# Substitutions in an antibody Fv directed at a HigA family antidote protein

The target was an addiction module antidote protein of the HigA family from Gammaproteobacteria, and its sequence may represent one domain of the protein.

Target sequence: MTMINPPHPGGLIAEYLEDYGVSLRALARDLDVSPSALSKVATGKTAISPDMALRLEAGLGIAARLWLAMQAAYDLSRARAVLDLSRVVPSPHTHNALTH

Starting Fv, heavy and light variable domains: VH: QVQLVQSGAEVKKPGSSVKVSCKASGGTSNRMNVSWVRQAPGQGLEWMGGISQTVDDINYAQKFQGRVTITADESTSTAYMELSSLRSEDTAVYYCARMKRSRGSGGSGNIISFDIWGQGTTVTVSS VL: QSALTQPASVSASPGQSITISCTGTSSDVGALNYVSWYQQHPGKAPKLLIFDVSRRASGVSHRFSGSKSGNTASLTISGLQAEDEADYYCSSLAGPDIWVFGTGTKVTVL

The two are predicted to dock like this:
Amino acid sequence: MTMINPPHPGGLIAEYLEDYGVSLRALARDLDVSPSALSKVATGKTAISPDMALRLEAGLGIAARLWLAMQAAYDLSRARAVLDLSRVVPSPHTHNALTH
Amino acid sequence: QVQLVQSGAEVKKPGSSVKVSCKASGGTSNRMNVSWVRQAPGQGLEWMGGISQTVDDINYAQKFQGRVTITADESTSTAYMELSSLRSEDTAVYYCARMKRSRGSGGSGNIISFDIWGQGTTVTVSS
Amino acid sequence: QSALTQPASVSASPGQSITISCTGTSSDVGALNYVSWYQQHPGKAPKLLIFDVSRRASGVSHRFSGSKSGNTASLTISGLQAEDEADYYCSSLAGPDIWVFGTGTKVTVL
């Protein structure tokens, strides 16, 4: 199912900090990142990188691939809202074509 | 029950500063996650800025950037908003409001609403 | 950051339903992300009614409902009562951790 307006995945980090009463500084220490870097991800100001996704997997138990998939879904949703694709020319070789 | 109690009314001269406090009580956490919203007489609500101690983040509306400073003290569960270089058009009621995080449709907690409001602080700027 | 546009006033008789619109542009509202609605009685602080377009806050009457279509969000008050006479504001996320309020609508119960 494609989400029409997916939230930024950093919200899961903010939810964790709130639900378990963990300080941002304590989580940043446990993930071996700066508090600033973690705050930017948690607030959606910075995308989740593969490096951060692996740290979040190791620290929070949510798979790195899932973090990256959520980030990609968010980025696509935002891009679709503003991008004008009307001048893109569909390939006659791959659109509505059977290939063998 | 969580409540936000603000400091009392202030009368100020142009060019001065005002610092309004917002104390949270009745909660289980001392973290302050609040926004400041003002309302001039007969006018609508205007978002000024906010602080989240949960994610160590502070944001200001562009209109107030450089004149407003928002801080919070976790040890007293109190947030502060200071507005400098006051002018007559800064005459307003100033509210603090809790930023409540809720789970969105995608399952992340990224929905913010202002679910609890302080009683408001009237700031009057006159010569 | 532009305010969201609301009608200045709406009125109806007790028992009727009213709808308050909240309109932005794609640049100002970002497709009306995370719309909330607030009620404010004279001299009182605002009170949260609806968040995330259509979800009622705890303790809010089912007479209040929210919806969205395109760049317009709507608050509907069914079974209008005298105590519903107040000012109503929408809000939306206008950028990363930046909010904007609507211009406000005065509801009068005739």
């Amino acid at each position: 199912m494609t989400m029409i307006n997916p939230p930024h995945p950093g919200g899961l980090i903010a939810e964790y900090l709130e639900d378990y009463g963990v300080s941002l500084r304590a989580l940043a220490r446990d993930l071996d990142v700066s508090p600033s870097a973690l705050s930017k991800v948690a607030t959606g100001k910075t995308a989740i990188s593969p490096d951060m996704a692996l740290r979040l997997e190791a620290g929070l138990g949510i798979a790195a691939r899932l973090w990256l998939a959520m980030q990609a879904a968010y980025d696509l949703s935002r891009a679709r809202a503003v991008l004008d694709l009307s001048r893109v020319v569909p390939s006659p070789h791959t659109h509505n074509a059977l290939t063998h | 029950q969580v409540q936000l109690v603000q400091s009392g009314a202030e009368v100020k001269k142009p060019g001065s500063s005002v610092k309004v406090s917002c104390k949270a009580s009745g909660g289980t956490s001392n973290r302050m996650n609040v926004s400041w919203v003002r309302q001039a007489p007969g006018q609508g609500l205007e978002w000024m800025g906010g602080i989240s101690q949960t994610v160590d983040d502070i944001n200001y509306a562009q209109k107030f950037q450089g004149r407003v400073t928002i801080t919070a003290d976790e040890s007293t569960s109190t947030a502060y908003m200071e507005l400098s270089s006051l002018r007559s058009e800064d005459t307003a009621v100033y509210y603090c409001a809790r930023m409540k995080r809720s789970r969105g449709s995608g399952g992340s907690g990224n929905i913010i609403s202002f679910d609890i409001w302080g009683q408001g602080t009237t700031v009057t700027v006159s010569s | 950051q532009s305010a969201l546009t609301q009608p200045a006033s709406v009125s109806a008789s007790p028992g009727q339903s009213i709808t308050i619109s909240c309109t932005g542009t794609s640049s100002d509202v970002g497709a009306l992300n995370y719309v909330s609605w607030y009620q404010q009685h004279p001299g009182k602080a605002p009170k949260l009614l609806i968040f995330d377009v259509s979800r009622r806050a705890s303790g809010v009457s089912h007479r209040f409902s929210g919806s969205k279509s395109g760049n317009t969000a709507s608050l509907t008050i069914s079974g209008l009562q005298a105590e519903d006479e107040a000012d109503y504001y929408c809000s939306s996320l206008a950028g990363p951790d930046i909010w904007v309020f609507g211009t406000g609508t005065k509801v009068t119960v005739l």

The site comprised the target's N-terminal loop, the acidic helix that follows it, the stretch from G21 to R25, the helix and loop from S39 to K45, and a later helix bearing R78. Residues are numbered sequentially along each chain, without an antibody numbering scheme. All structures and outcomes were computed, and none was measured in a laboratory.

## Step 1: light D to G at position 97

Substituting D to G at light position 97, in CDR-L3, raised predicted affinity. The aspartate had only grazed target T43 and K45, and glycine made no lasting contact. However, light P96 now packed against target G44 and K45, and light Y34 against target P7. Removing the side chain may have let the loop settle closer. The substitution was carried forward.

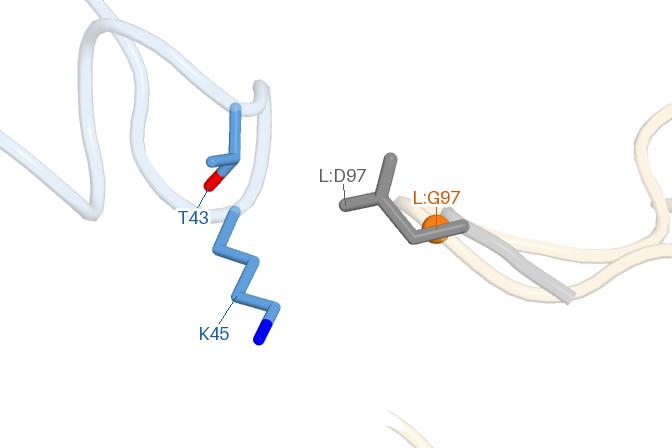
Light D to G at position 97 near target T43 and K45, with the old side chain gray, the new one orange and target residues blue. Throughout, dashed lines are the polar contacts of just the one model drawn; the text counts only contacts that most of the models share.

## Step 2: heavy D to F at position 56, R to T at position 101 and N to H at position 110

Heavy D to F at position 56, R to T at position 101 and N to H at position 110 were together computed to be strongly unfavorable. Previously, heavy D56 had rested on target L24, heavy N110 on target G11, and heavy R101 on target A14 while forming a salt bridge with target E18. The variant could not be placed with confidence. Losing the salt bridge was a plausible cause, but no substitution was isolated, and all were discarded.

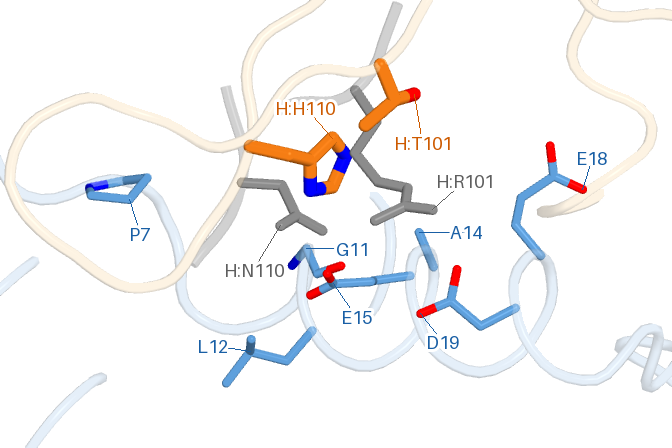
Heavy N to H at position 110 and R to T at position 101, with target P7, G11, A14, E15 and E18.

## Step 3: light P to K at position 96

Predicted affinity fell with P to K at light position 96. Proline had packed against target G44 and K45, whereas lysine packed only against K45 and hydrogen-bonded to its backbone. Light Y34 left target P7, although heavy S108 reached it and heavy D56 gained a salt bridge with target R25. A rigid, uncharged ring probably suited this loop better than a flexible cation beside a target lysine. Proline stayed.

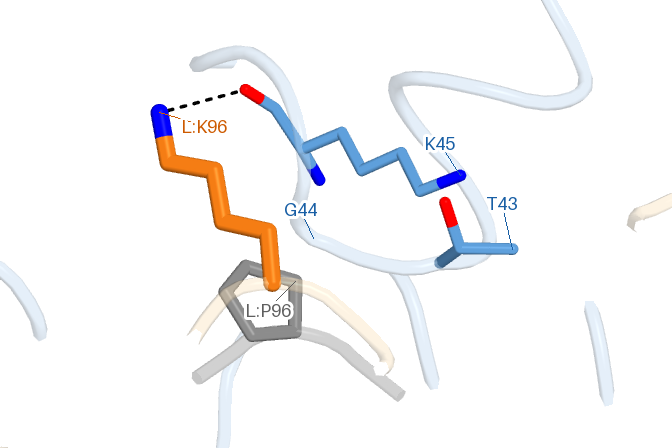
Light P to K at position 96 beside target T43, G44 and K45.

## Step 4: light L to W at position 32

The substitution of L to W at light position 32, in CDR-L1, was computed to be favorable. Leucine had made no persistent contact, but tryptophan packed against target Y74 and R78, the kind of aromatic and cationic side chains that suit an indole ring. Heavy R103 also gained packing on target E15 and a salt bridge with target D19. At the target's N-terminal end, heavy S108 gained contact with P7, while light Y34 lost it and heavy N110 left G11. This became the best design so far.

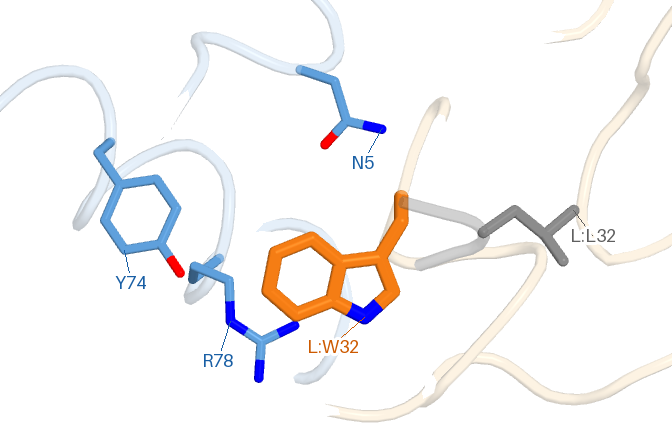
Light L to W at position 32 with target N5, Y74 and R78.

## Step 5: heavy S to D at position 52, light A to N at position 31 and light W to L at position 32

With heavy S to D at position 52, light A to N at position 31 and light W to L at position 32, predicted affinity rose. The contacts did not explain why. Neither residue at heavy position 52 held a stable target contact, and the restored leucine gave up the packing on target Y74 and R78. Light A31 had hydrogen-bonded through its backbone to target N5, whereas asparagine only brushed target N5, R78 and A81. Hydrogen bonds from heavy R31 to target G21 and from heavy D56 to target S39 also disappeared. The set was carried forward, with no member individually credited.

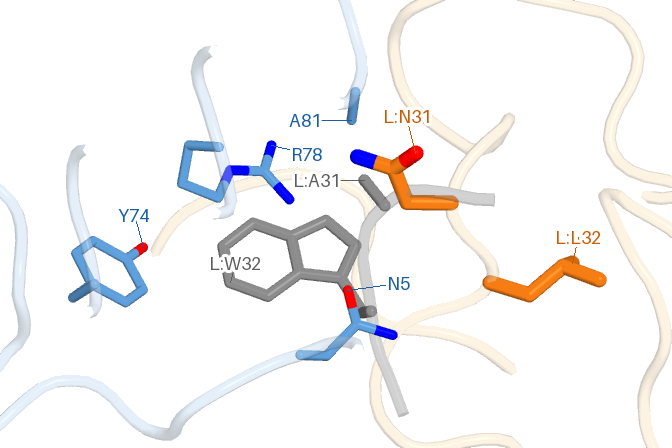
Light A to N at position 31 and W to L at position 32, with target N5, Y74, R78 and A81.

## Step 6: heavy R to K at position 31, T to L at position 54 and G to R at position 109

Predicted affinity fell sharply when heavy R to K at position 31, T to L at position 54 and G to R at position 109 were combined. Heavy R31 had hydrogen-bonded to the backbone of target L17 and V22, and lysine kept no such hold. Leucine preserved threonine's packing on target A14, L17 and E18 but, lacking a hydroxyl, lost the hydrogen bond to E18. Heavy N33 lost its bond to that glutamate too. Heavy R109 made salt bridges with target E15, E18 and D19, where glycine had made little contact, but these apparently did not compensate. The set was dropped.

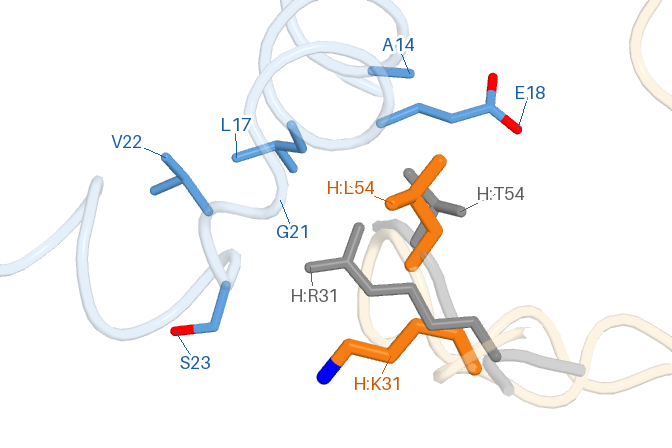
Heavy T to L at position 54 and R to K at position 31, with target A14, L17, E18 and V22.

## Step 7: heavy D to E at position 56, R to K at position 103 and G to P at position 109

Heavy D to E at position 56, R to K at position 103 and G to P at position 109 produced a large fall in predicted affinity. Heavy R103 had formed salt bridges with target E15, E18 and D19, but lysine reached only E15. The longer heavy E56 kept target L24 and added a salt bridge with target R25, while heavy P109 packed on target P7, G11 and L12. The Fv shifted, and heavy N110 lost its hydrogen bond to the backbone of target H8. Either the narrower charge pairing or a stiffened CDR-H3 could have contributed. None was kept.

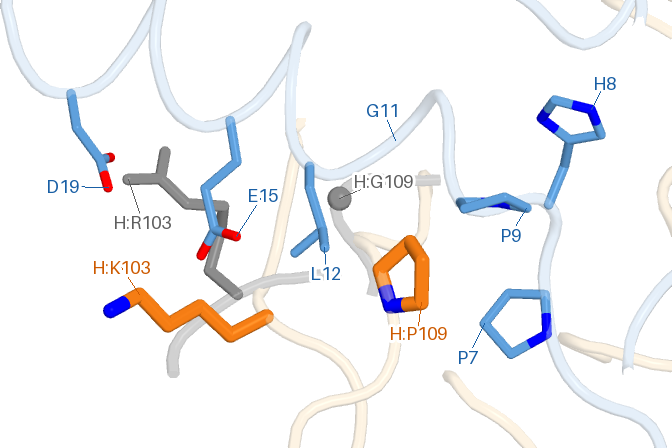
Heavy R to K at position 103 and G to P at position 109, with target P7, G11, L12, E15 and D19.

## Step 8: heavy R to Y at position 31, I to D at position 58 and S to P at position 108

The combination of heavy R to Y at position 31, I to D at position 58 and S to P at position 108 was computed to be unfavorable. Tyrosine packed on target E18 and kept arginine's backbone hydrogen bond to target V22, but lost the one to L17. Heavy D58 just reached target K45, where isoleucine had no stable contact. Proline extended serine's contact with target P7 to H8, P9, G11 and L12. The lost hydrogen bond or the constrained loop may have outweighed this packing, and the set was rejected.

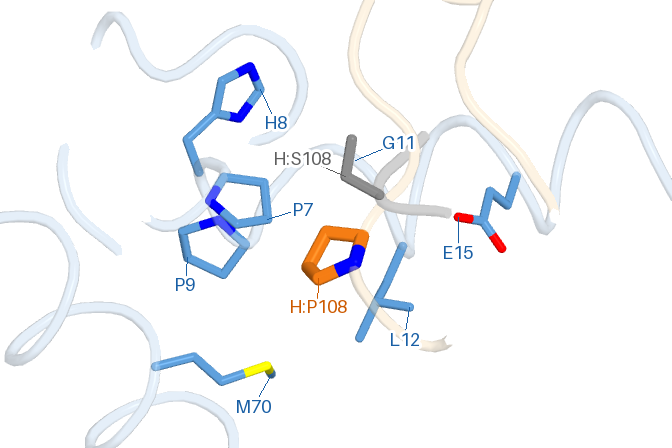
Heavy S to P at position 108 against target P7, H8, P9, G11 and L12.

## Step 9: heavy V to I at position 55, G to F at position 104 and S to F at position 108

After heavy V to I at position 55, G to F at position 104 and S to F at position 108, predicted affinity fell steeply. Isoleucine retained valine's packing on target A14, A42 and T43 and its backbone hydrogen bond to target S39, adding target L24. Heavy F104 found no partner, where glycine had skimmed target E15. Heavy F108 reached beyond target P7 to P9, L12 and M70. These mostly added contacts did not account for the fall, although bulky rings may have strained CDR-H3. The best design so far was unchanged.

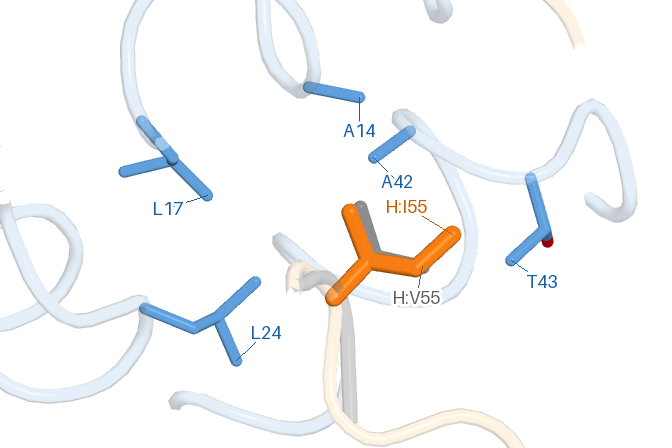
Heavy V to I at position 55 among target A14, L17, L24, A42 and T43.

## Step 10: heavy R to Y at position 101, S to I at position 108 and G to T at position 109

Heavy R to Y at position 101, S to I at position 108 and G to T at position 109 were computed to be highly unfavorable. No reliable placement emerged. The variant removed the arginine that packed on target A14 and formed a salt bridge with target E18, and it put branched side chains in place of small residues near target P7 and G11. As in step 2, losing heavy R101 accompanied an uncertain pose, but its role was not isolated. The set was discarded.

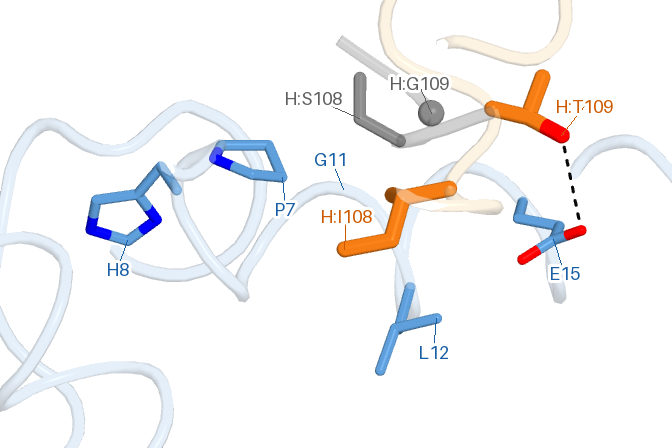
Heavy S to I at position 108 and G to T at position 109, with target P7, H8, G11, L12 and E15.

## Step 11: heavy R to F at position 103

On its own, R to F at heavy position 103 greatly lowered predicted affinity. The salt bridges with target E15, E18 and D19 vanished, and the Fv adopted a different pose, with phenylalanine against target Y16, Y20, L60 and I62. This suggested that the arginine's charge helped to position the Fv on the acidic helix. Arginine was retained.

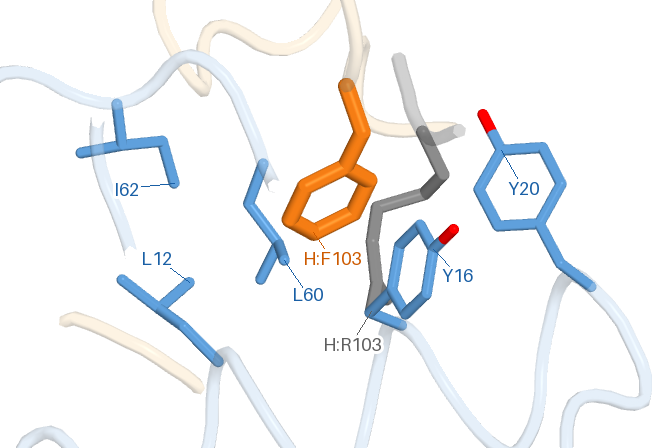
Heavy R to F at position 103, with the old binder laid onto the new pose, near target Y16, Y20, L60 and I62.

## Step 12: light N to R at position 31

A large fall in predicted affinity came with N to R at light position 31. Asparagine had lain at the edge of target N5, R78 and A81, and the arginine variant had no trustworthy pose to inspect. Since alanine and asparagine had both been accommodated, crowding or repulsion from target R78 was a reasonable inference. Asparagine stayed.

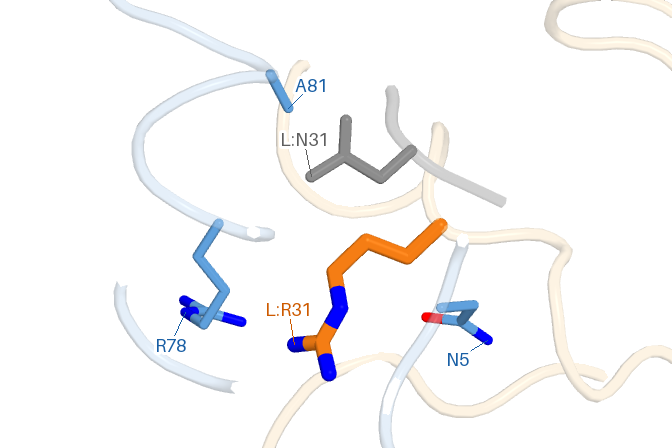
Light N to R at position 31 near target N5, R78 and A81.

## Step 13: heavy N to R at position 110

Substituting N to R at heavy position 110 was computed to be very unfavorable. The short amide had hydrogen-bonded to the backbone of target H8, whereas arginine merely packed on target P7. Heavy N33 and T54 also lost their hydrogen bonds to target E18, and light P96 left target G44. The longer side chain seemed to disturb the fit across the site, and it was not kept.

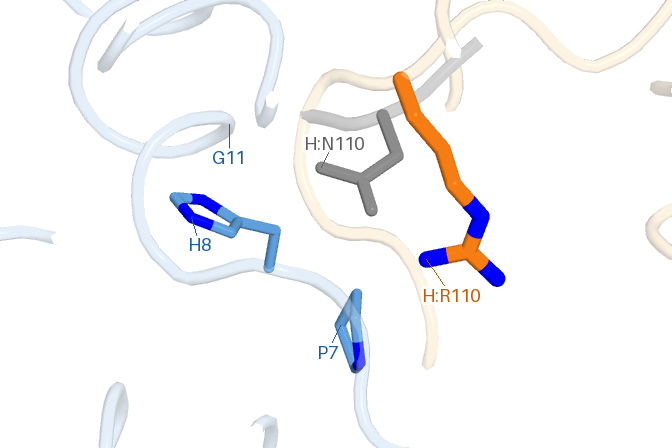
Heavy N to R at position 110 beside target P7, H8 and G11.

## Step 14: heavy R to L at position 103

Predicted affinity dropped a long way with R to L at heavy position 103. Leucine packed on target E15 and Y16 but could not replace the salt bridges. The pose shifted, and heavy T54 lost contact with target A14. Together with the phenylalanine and lysine variants, this suggested a need for arginine's broad, charged guanidinium group, although lysine was never tried alone. Arginine again remained.

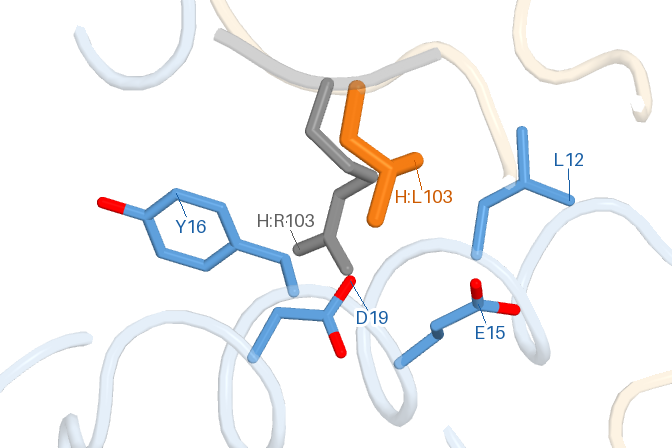
Heavy R to L at position 103, with the old binder laid onto the new pose, near target L12, E15, Y16 and D19.

## Step 15: light N to E at position 33

With N to E at light position 33, predicted affinity was essentially unchanged. A hydrogen bond to target N5 was exchanged for a salt bridge with target R78, perhaps an even trade at the rim of the site. The substitution was not carried forward.

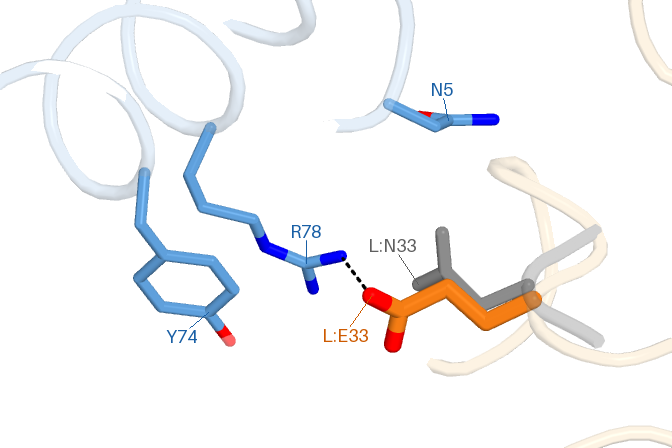
Light N to E at position 33 with target N5, Y74 and R78.

## The resulting design

The best design overall came from step 5. It differed from the start by heavy S to D at position 52, light A to N at position 31 and light D to G at position 97. Its predicted affinity was far higher than that of the starting Fv, and its modelled interface was moderately confident.

Final Fv: VH: QVQLVQSGAEVKKPGSSVKVSCKASGGTSNRMNVSWVRQAPGQGLEWMGGIDQTVDDINYAQKFQGRVTITADESTSTAYMELSSLRSEDTAVYYCARMKRSRGSGGSGNIISFDIWGQGTTVTVSS VL: QSALTQPASVSASPGQSITISCTGTSSDVGNLNYVSWYQQHPGKAPKLLIFDVSRRASGVSHRFSGSKSGNTASLTISGLQAEDEADYYCSSLAGPGIWVFGTGTKVTVL

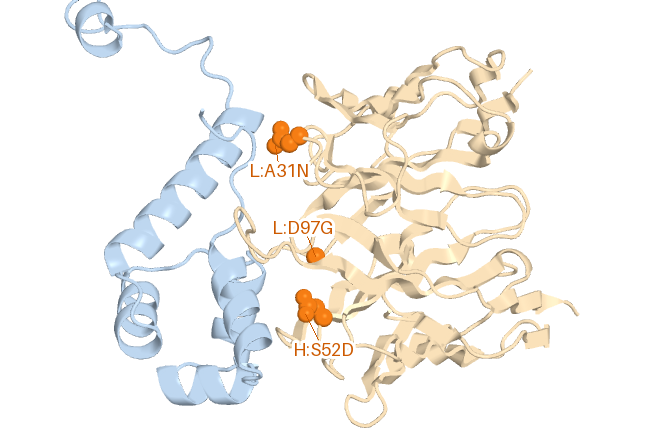
The whole final complex, with the target pale blue, the binder pale orange and side chains that differ from the start as orange spheres.

## What the target wanted from a binder

The predictions favored arginine at heavy position 103, facing target E15, E18 and D19. They also favored asparagine at heavy position 110, bonded to the backbone of target H8, and proline at light position 96, against target G44 and K45, with glycine beside it at position 97. Each of these preferences was supported by a single substitution.

Other contacts were changed only in combination or never tested. Heavy R101, N33 and T54 supplied charge and hydrogen bonds to target E18, and heavy R31 bonded to the backbone of target L17 and V22. Heavy V55 provided compact hydrophobic packing on target A14, A42 and T43, while heavy D57 and N59 gave target K45 polar partners. CDR-L1 was more permissive, accepting leucine or tryptophan at position 32 and asparagine or glutamate at position 33.

The predictions disfavored hydrophobic residues at heavy position 103, arginine at heavy position 110 or light position 31, and lysine at light position 96. Every combination that enlarged or stiffened heavy positions 104, 108 or 109 also lowered predicted affinity, even when it added contacts. Overall, the predictions favored keeping these CDR-H3 residues small and preserving the polar network around the target's acidic helix.